# Fitting a helical minibinder to GreA, one mutation at a time

A tyrosine sits in a loop of the bacterial transcription elongation factor GreA, with acidic residues close by on either side. It marks the site addressed here by a 64-residue minibinder with three helices.

Target sequence: MEEKKNILTYEGLRKYEDELHNLKVVKRQEVAQKIKEAREQGDLSENAEYDAAKDEQRDIEARIEELEKLLKNAEVVVEDEVDLEKINIGCRVRILDMEYNEEMEYKIVGSTEANSLKGKISNESPVGKALIGAKVGDIVEVETQAGTITYKVLEIQRSN

Starting binder: SMRRLRLALSFAQVMIAEAEPSPDAEGIYRDFLGLVERTRRAGFDIRGFDFFDEAFRRLIRERQ

The two are predicted to dock like this:
Amino acid sequence: MEEKKNILTYEGLRKYEDELHNLKVVKRQEVAQKIKEAREQGDLSENAEYDAAKDEQRDIEARIEELEKLLKNAEVVVEDEVDLEKINIGCRVRILDMEYNEEMEYKIVGSTEANSLKGKISNESPVGKALIGAKVGDIVEVETQAGTITYKVLEIQRSN
Amino acid sequence: SMRRLRLALSFAQVMIAEAEPSPDAEGIYRDFLGLVERTRRAGFDIRGFDFFDEAFRRLIRERQ
């Protein structure tokens, strides 16, 4: 009830689960071994290797906690079941920027997966929100502080 | 070619729009600067880029 959902695609879920597994099974054990070896080498009072290993351990444990919280509140959009009639989370869309006459391709994702440099747009962002619900052939206008951006929807595909 | 420049400008418009409502505007600006660097390394001069750069700097400053 108090759980604010982190909307993920299956790809996003699998990516975070894989990271969490690696941290818990590989990285946590590696840093524990680094700490053990640093302690066995002598005086800990001026041991930079020990201090660095402890910092790494803290970062690993913090990331584990962060990922566990993120995954606890995750809600997954099933990409294979996405209706391609209209743009929605889990779609990959090809659009035409009508000012510059260039085609671009974006995957529509939840806010936690958004990364504009990797072509992932949040369904909650100005561009993503404007695209949600549009069909192939639609003209979509987005108001930004840089002006109005006009796109034409060229193609809608499953993200996989 | 001018096609690569137009494509870079199209991406920059999206990056600015994405940054406007986001607390991560500084991170998005860093990604934008990376796009600029790659475009310049490919031999293209980015016309109009100063407009986008100033828009990002303004967004980041207003959040401080």

That tyrosine is Tyr100, and every residue numbered above 64 likewise belongs to the target. Each candidate carries one binder mutation and is compared with the parent sequence, the best design so far. All structures here are predicted, and the verdicts on binding are computed from them rather than measured.

## Isoleucine in place of Gln13

Gln13, on the binder's first helix, hydrogen-bonds to GreA's Glu99 and rests against Tyr100 and Ile149. How does isoleucine look for binding?

Prediction: Poor; binding deteriorates, and no reliable bound arrangement emerges. Isoleucine's side chain cannot form hydrogen bonds, a likely drawback beside an acidic loop.

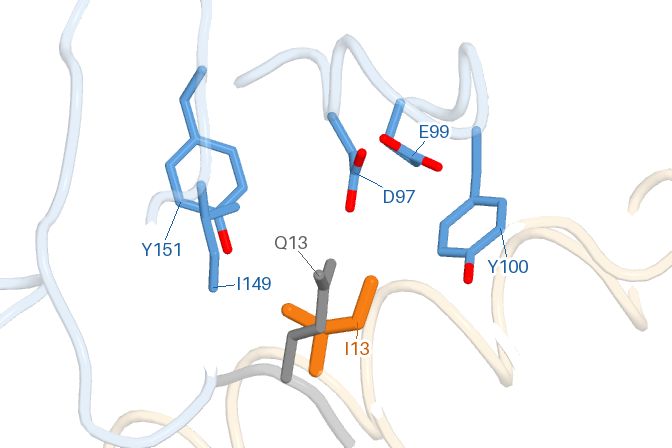
Isoleucine (orange) in place of Gln13 (gray), with target residues including Glu99, Tyr100 and Ile149 in blue. Each close-up shows one of several predicted models, with close polar atoms joined by dashes; the text follows the consensus of the predictions, so the two can differ.

## Isoleucine in place of Leu9

One helical turn earlier, Leu9 leans on the target's Tyr100. How does isoleucine alter recognition?

Prediction: Recognition is essentially unchanged. Isoleucine also reaches Tyr100, suggesting that either hydrocarbon shape suits the ring. The parent sequence keeps leucine.

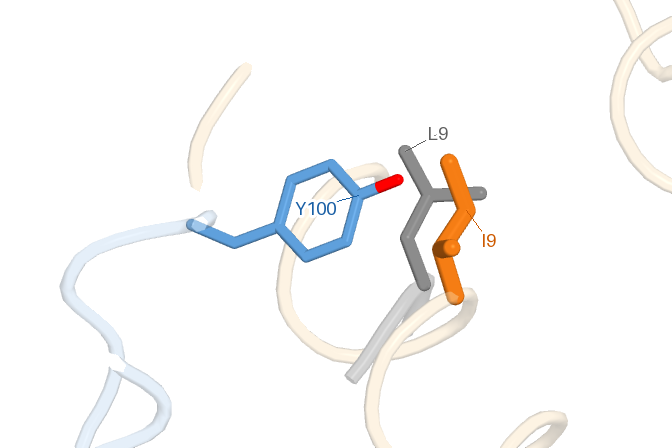
Isoleucine in place of Leu9, with the target's Tyr100.

## Leucine in place of Ile16

Ile16, in the first helix, only grazes GreA's Gln145. Is binding preserved, improved or reduced with leucine?

Prediction: Reduced. The binder's placement becomes uncertain, which so faint an original contact does not explain.

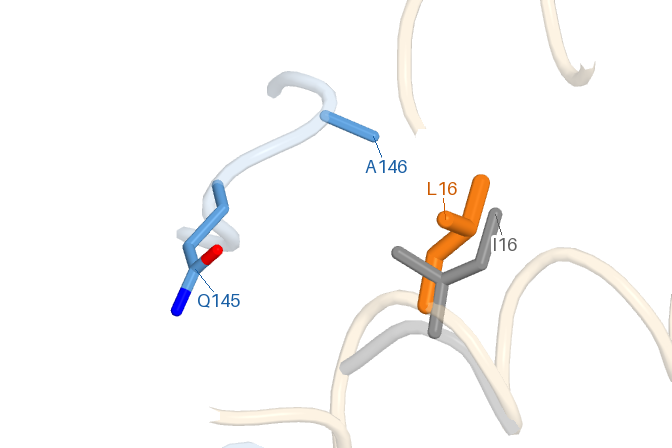
Leucine in place of Ile16, with the target's Gln145 and Ala146.

## Asparagine in place of Ser10

The first helix's Ser10 hydrogen-bonds to Asp97 and nestles against Met104, both on target strands. Should asparagine be avoided?

Prediction: Yes, binding drops, with no dependable model of the complex. Asparagine is polar too, but may be too large for this spot.

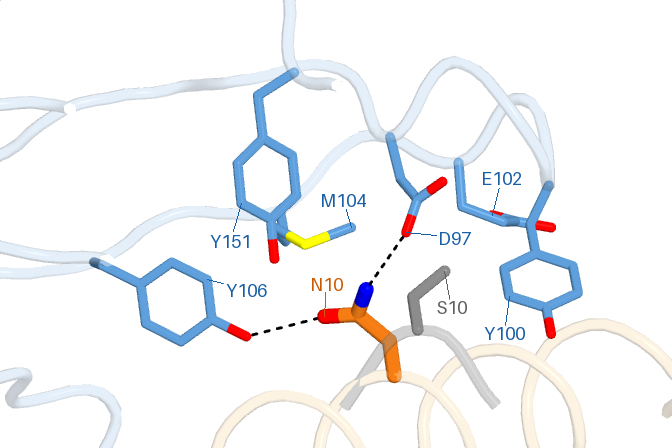
Asparagine in place of Ser10, with target residues including Asp97 and Met104.

## Leucine in place of Gln13

Gln13 still links the binder to the target's Glu99, Tyr100 and Ile149. How does leucine look here?

Prediction: Poor; binding weakens, and the docking is again uncertain. Two differently shaped hydrophobic residues both fall short, which points to a need for glutamine's polar amide.

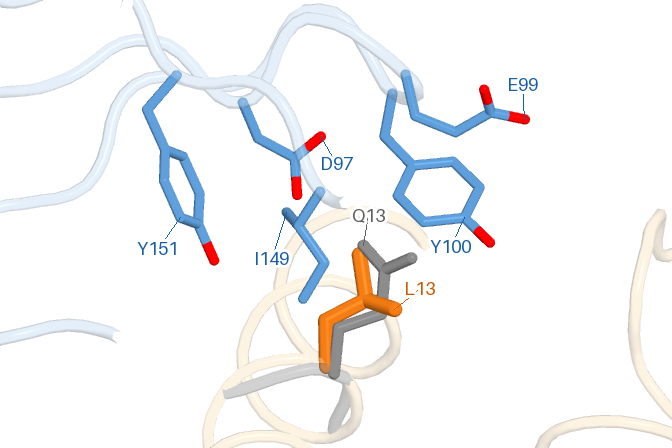
Leucine in place of Gln13, with target residues including Glu99, Tyr100 and Ile149.

## Phenylalanine in place of Arg3

Near the start of the first helix, Arg3 forms a salt bridge with GreA's Glu102. How does phenylalanine change recognition?

Prediction: Recognition worsens, and the binder finds no convincing position. The probable cost is the charge pairing, which a neutral ring cannot supply.

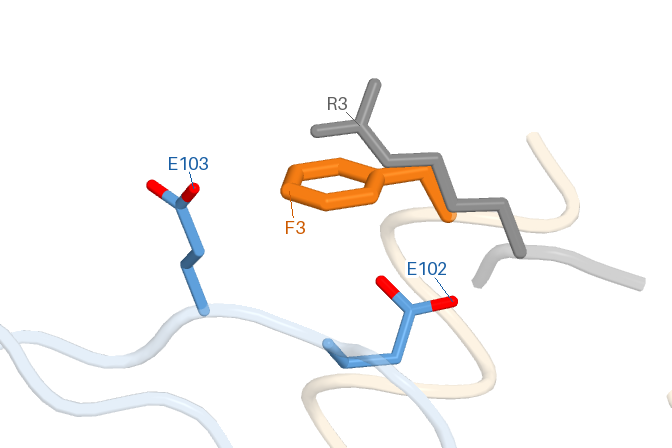
Phenylalanine in place of Arg3, with the target's Glu102 and Glu103.

## Arginine in place of Phe52

Phe52, on the third helix, just brushes the target's Tyr100. Does arginine preserve, improve or reduce binding?

Prediction: It reduces binding, leaving no trustworthy complex to inspect. The contacts offer little explanation, though a charge here might disturb the binder's own packing. The starting design remains the parent sequence.

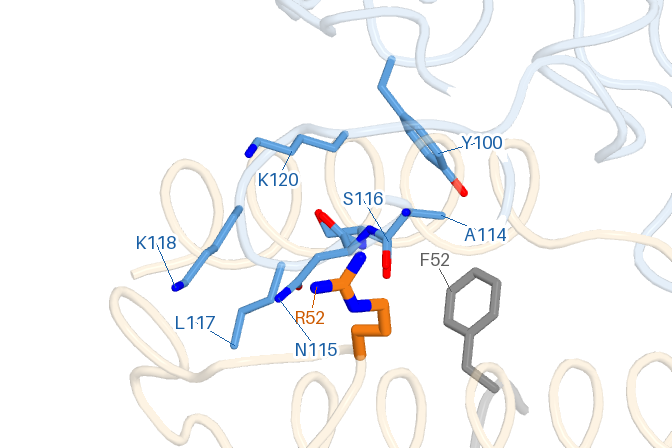
Arginine in place of Phe52, overlaid on the parent's pose, with target residues including Tyr100, Ser116 and Leu117.

## Leucine in place of Phe11

From the first helix, Phe11 presses against Met104 and Tyr106 on a GreA strand. Should leucine be avoided?

Prediction: No, it boosts binding greatly. Leu11 contacts the target's Ser116 instead. Perhaps the smaller side chain, still hydrophobic, lets the helix settle in a way the rigid ring hinders. This candidate becomes the parent sequence.

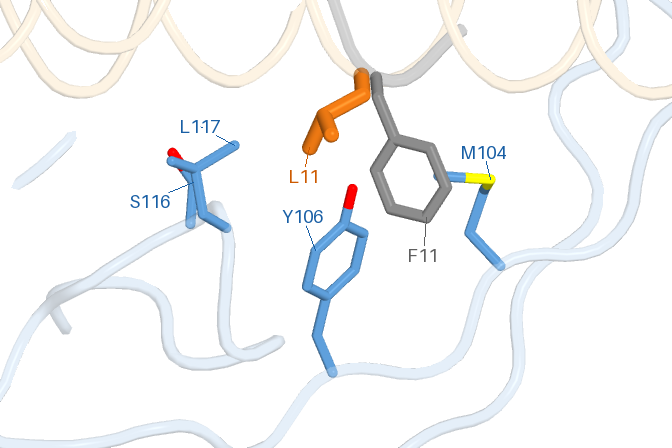
Leucine in place of Phe11, with the target's Met104, Tyr106, Ser116 and Leu117.

## Methionine in place of Ile16

In the new parent sequence, Ile16 sits against the target's Ala146. How does methionine look for binding?

Prediction: Very poor; binding deteriorates sharply. Methionine merely skims Gln145 and Ala146, and the binder's Phe52 loses Ala146, although Gln13 regains a hydrogen bond to Glu99. Together with the leucine result, this suggests that isoleucine's compact, beta-branched shape suits the position.

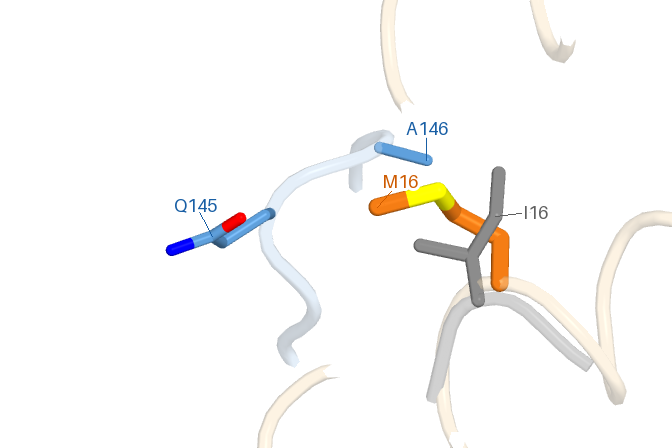
Methionine in place of Ile16, with the target's Gln145 and Ala146.

## Alanine in place of Pro21

At the far end of the first helix, Pro21 touches GreA's Ser125 and Pro126. How does alanine affect recognition?

Prediction: Recognition improves. Ala21 retains only Ser125, and the binder's Ala17 loses Thr144, so extra contact is not the explanation. Removing proline's ring may relax the backbone. The mutation joins Leu11 in the parent sequence.

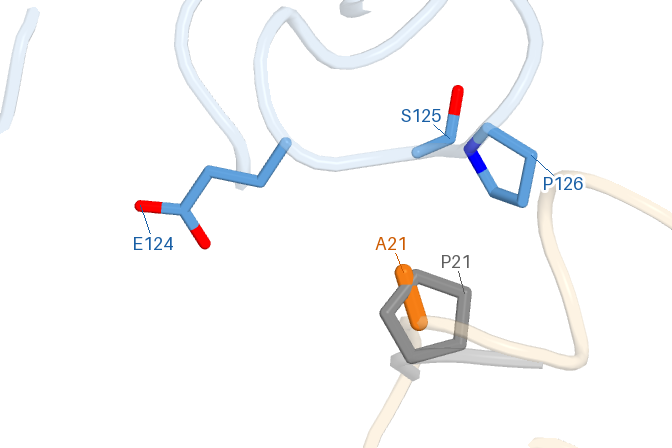
Alanine in place of Pro21, with the target's Glu124, Ser125 and Pro126.

## Phenylalanine in place of Glu20

Neighbouring Glu20 lies against the target's Pro126, Thr144 and Gln145, and hydrogen-bonds to the Gln145 backbone. Is binding preserved, improved or reduced with phenylalanine?

Prediction: Reduced. The ring touches only Gln145, and the hydrogen bond disappears. This loop seems better served by a polar partner for its backbone than by hydrophobic bulk.

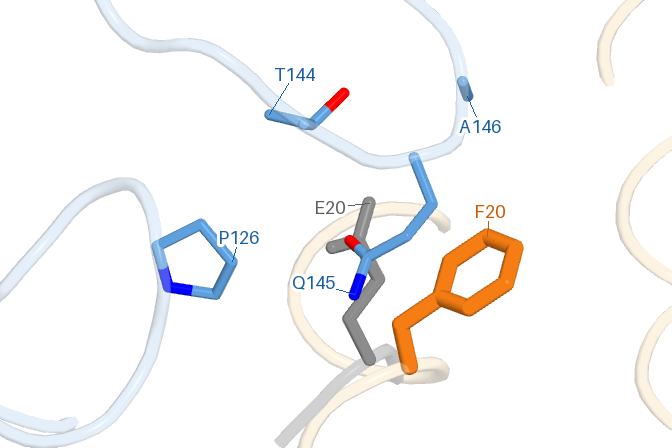
Phenylalanine in place of Glu20, with the target's Pro126, Thr144, Gln145 and Ala146.

## Tyrosine in place of Ala17

Ala17, on the first helix, meets GreA's Pro126. Should tyrosine be avoided?

Prediction: Yes, binding drops steeply. Tyrosine reaches Pro126, Val127, Thr144 and Ile149, but the binder's Arg6 and Gln13 lose Tyr100, and Ile16 loses Ala146. The large ring probably acts as a wedge, gaining local contact at the expense of the rest of the helix.

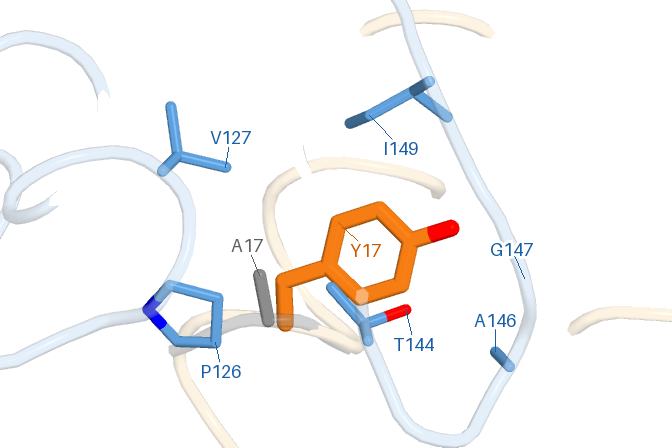
Tyrosine in place of Ala17, with target residues including Pro126, Val127, Thr144 and Ile149.

## Phenylalanine in place of Glu18

Next along the helix, Glu18 rests on the target's Ile121 and hydrogen-bonds to Ser125 and the Ser122 backbone. How does phenylalanine look for binding?

Prediction: Very poor; binding falls markedly, and the binder cannot be placed reliably. The carboxylate likely provides a polar anchor that the ring cannot replace.

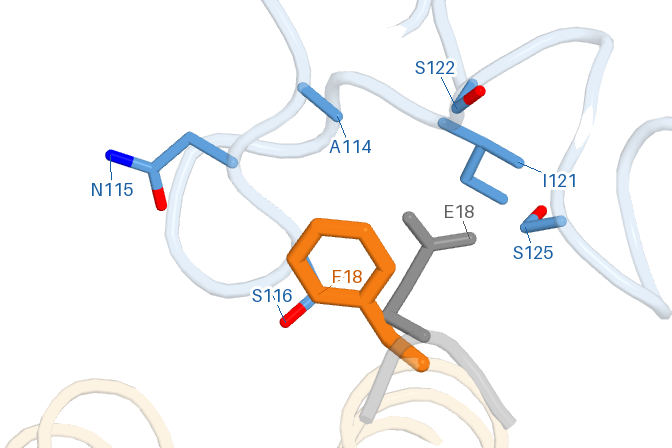
Phenylalanine in place of Glu18, with target residues including Ile121, Ser122 and Ser125.

## Alanine in place of Ser10

Ser10 still hydrogen-bonds to GreA's Asp97 and touches Met104. How does alanine alter recognition?

Prediction: Recognition stays about the same. Alanine gives up the hydrogen bond but fits against Asp97, Tyr100 and Met104. Given the asparagine result, small size appears to matter more than polarity. The parent sequence keeps serine.

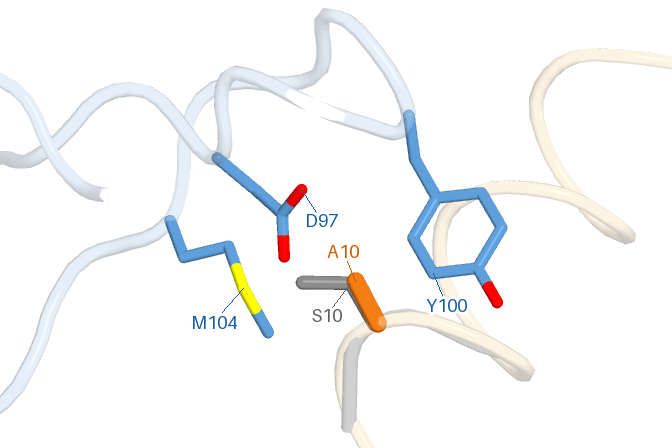
Alanine in place of Ser10, with the target's Asp97, Tyr100 and Met104.

## Histidine in place of Ala21

Ala21 contacts Ser125 in a target loop. Is binding preserved, improved or reduced with histidine?

Prediction: Reduced. Histidine keeps Ser125 and adds a hydrogen bond to Glu124, yet the binder's Glu20 loses Pro126 and Ala55 loses Ala146. Since alanine outranks both proline and histidine, a small, helix-friendly residue may fit best.

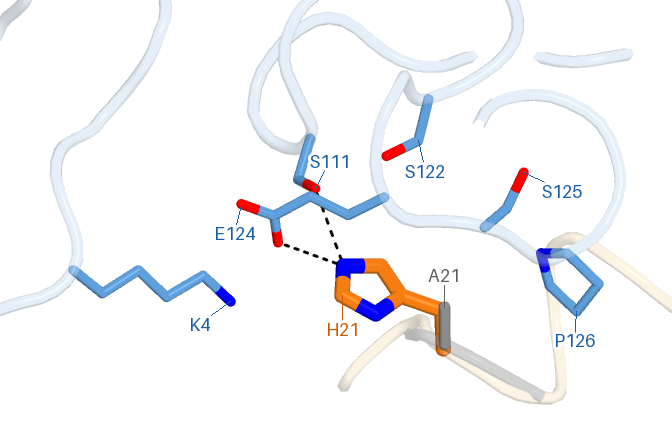
Histidine in place of Ala21, with target residues including Glu124, Ser125 and Pro126.

## Arginine in place of Phe51

On the third helix, Phe51 leans against GreA's Ala146. Should arginine be avoided?

Prediction: No, it strengthens binding. Arg51 forms a salt bridge with Glu99 and a hydrogen bond to Tyr100. Elsewhere, the binder's Gln13 gains a hydrogen bond to Asp97, while Ile16 and Ala55 pick up Gln145. A positive charge plausibly complements the acidic loop, and the mutation enters the parent sequence.

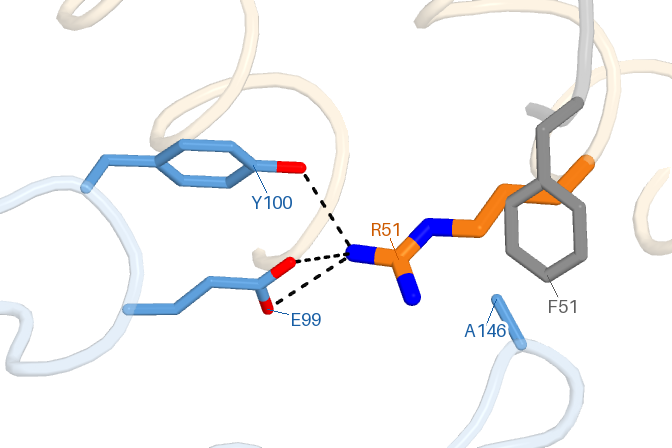
Arginine in place of Phe51, with the target's Glu99, Tyr100 and Ala146.

## Phenylalanine in place of Glu18, alongside Arg51

In this parent sequence, Glu18 touches the target's Ile121 and Ser122, still bonding to Ser125 and the Ser122 backbone. How does phenylalanine look in this setting?

Prediction: Very poor; binding is much weaker. The ring makes only glancing contact with Ala114, Ser116 and Ser125, and the binder's Ile16, Ala17 and Glu20 all shed contacts. Glutamate's hydrogen bonds may steady this whole stretch of helix.

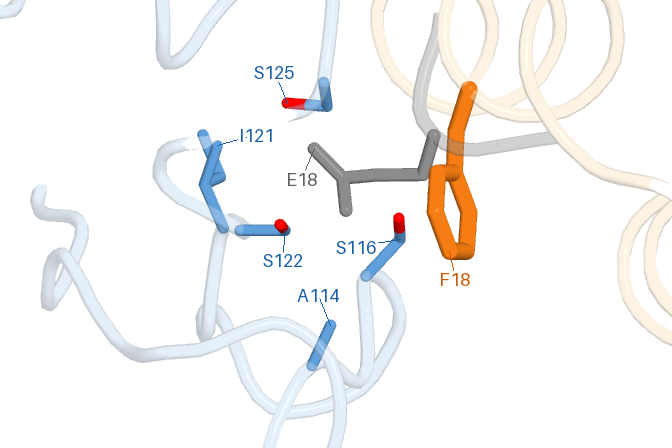
Phenylalanine in place of Glu18, with the target's Ala114, Ser116, Ile121, Ser122 and Ser125.

## Asparagine in place of Asp31

Asp31, on the second helix, rests against GreA's Leu117. How does asparagine affect recognition?

Prediction: Recognition is effectively unchanged. The similarly sized Asn31 keeps that contact, which presumably needs no charge. The parent sequence retains aspartate.

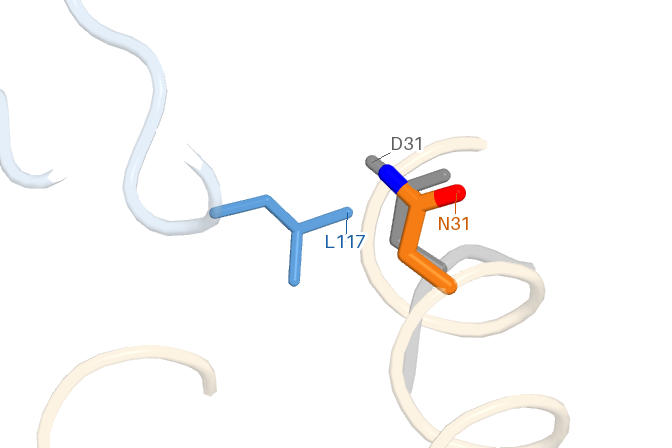
Asparagine in place of Asp31, with the target's Leu117.

## What GreA wants from a binder

The top-ranked design carries leucine in place of Phe11, alanine in place of Pro21 and arginine in place of Phe51. It is predicted to bind far better than the start, with a confidently modelled interface.

Final binder: SMRRLRLALSLAQVMIAEAEASPDAEGIYRDFLGLVERTRRAGFDIRGFDRFDEAFRRLIRERQ

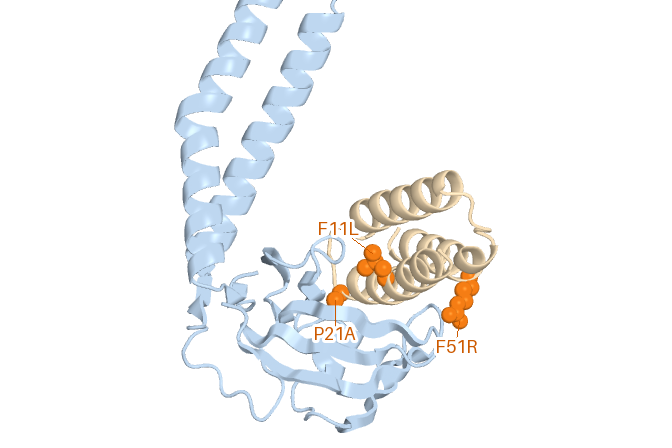
The final complex, with GreA in pale blue, the binder in pale orange and the side chains that differ from the start as orange spheres.

The binder's first helix carries most of the modelled interface. Facing GreA's acidic patch, the predictions favor positive and polar side chains: Arg3 and Arg6 pair with Glu102, Gln13 bonds to Asp97, and Arg51 reaches Glu99 from the third helix. Further along the first helix, they favor Glu18 and Glu20, which hydrogen-bond to the target's backbone at Ser122 and Gln145.

Around these anchors, the predictions prefer modest size: serine or alanine at binder position 10, leucine at 11, isoleucine at 16, and alanine at 17 and 21. Positions 9 and 31 tolerate the conservative mutations tried. The changes to avoid, as modelled, are aromatic rings at 3, 11, 17, 18, 20 and 21, hydrophobic replacements for Gln13, and arginine in place of Phe52.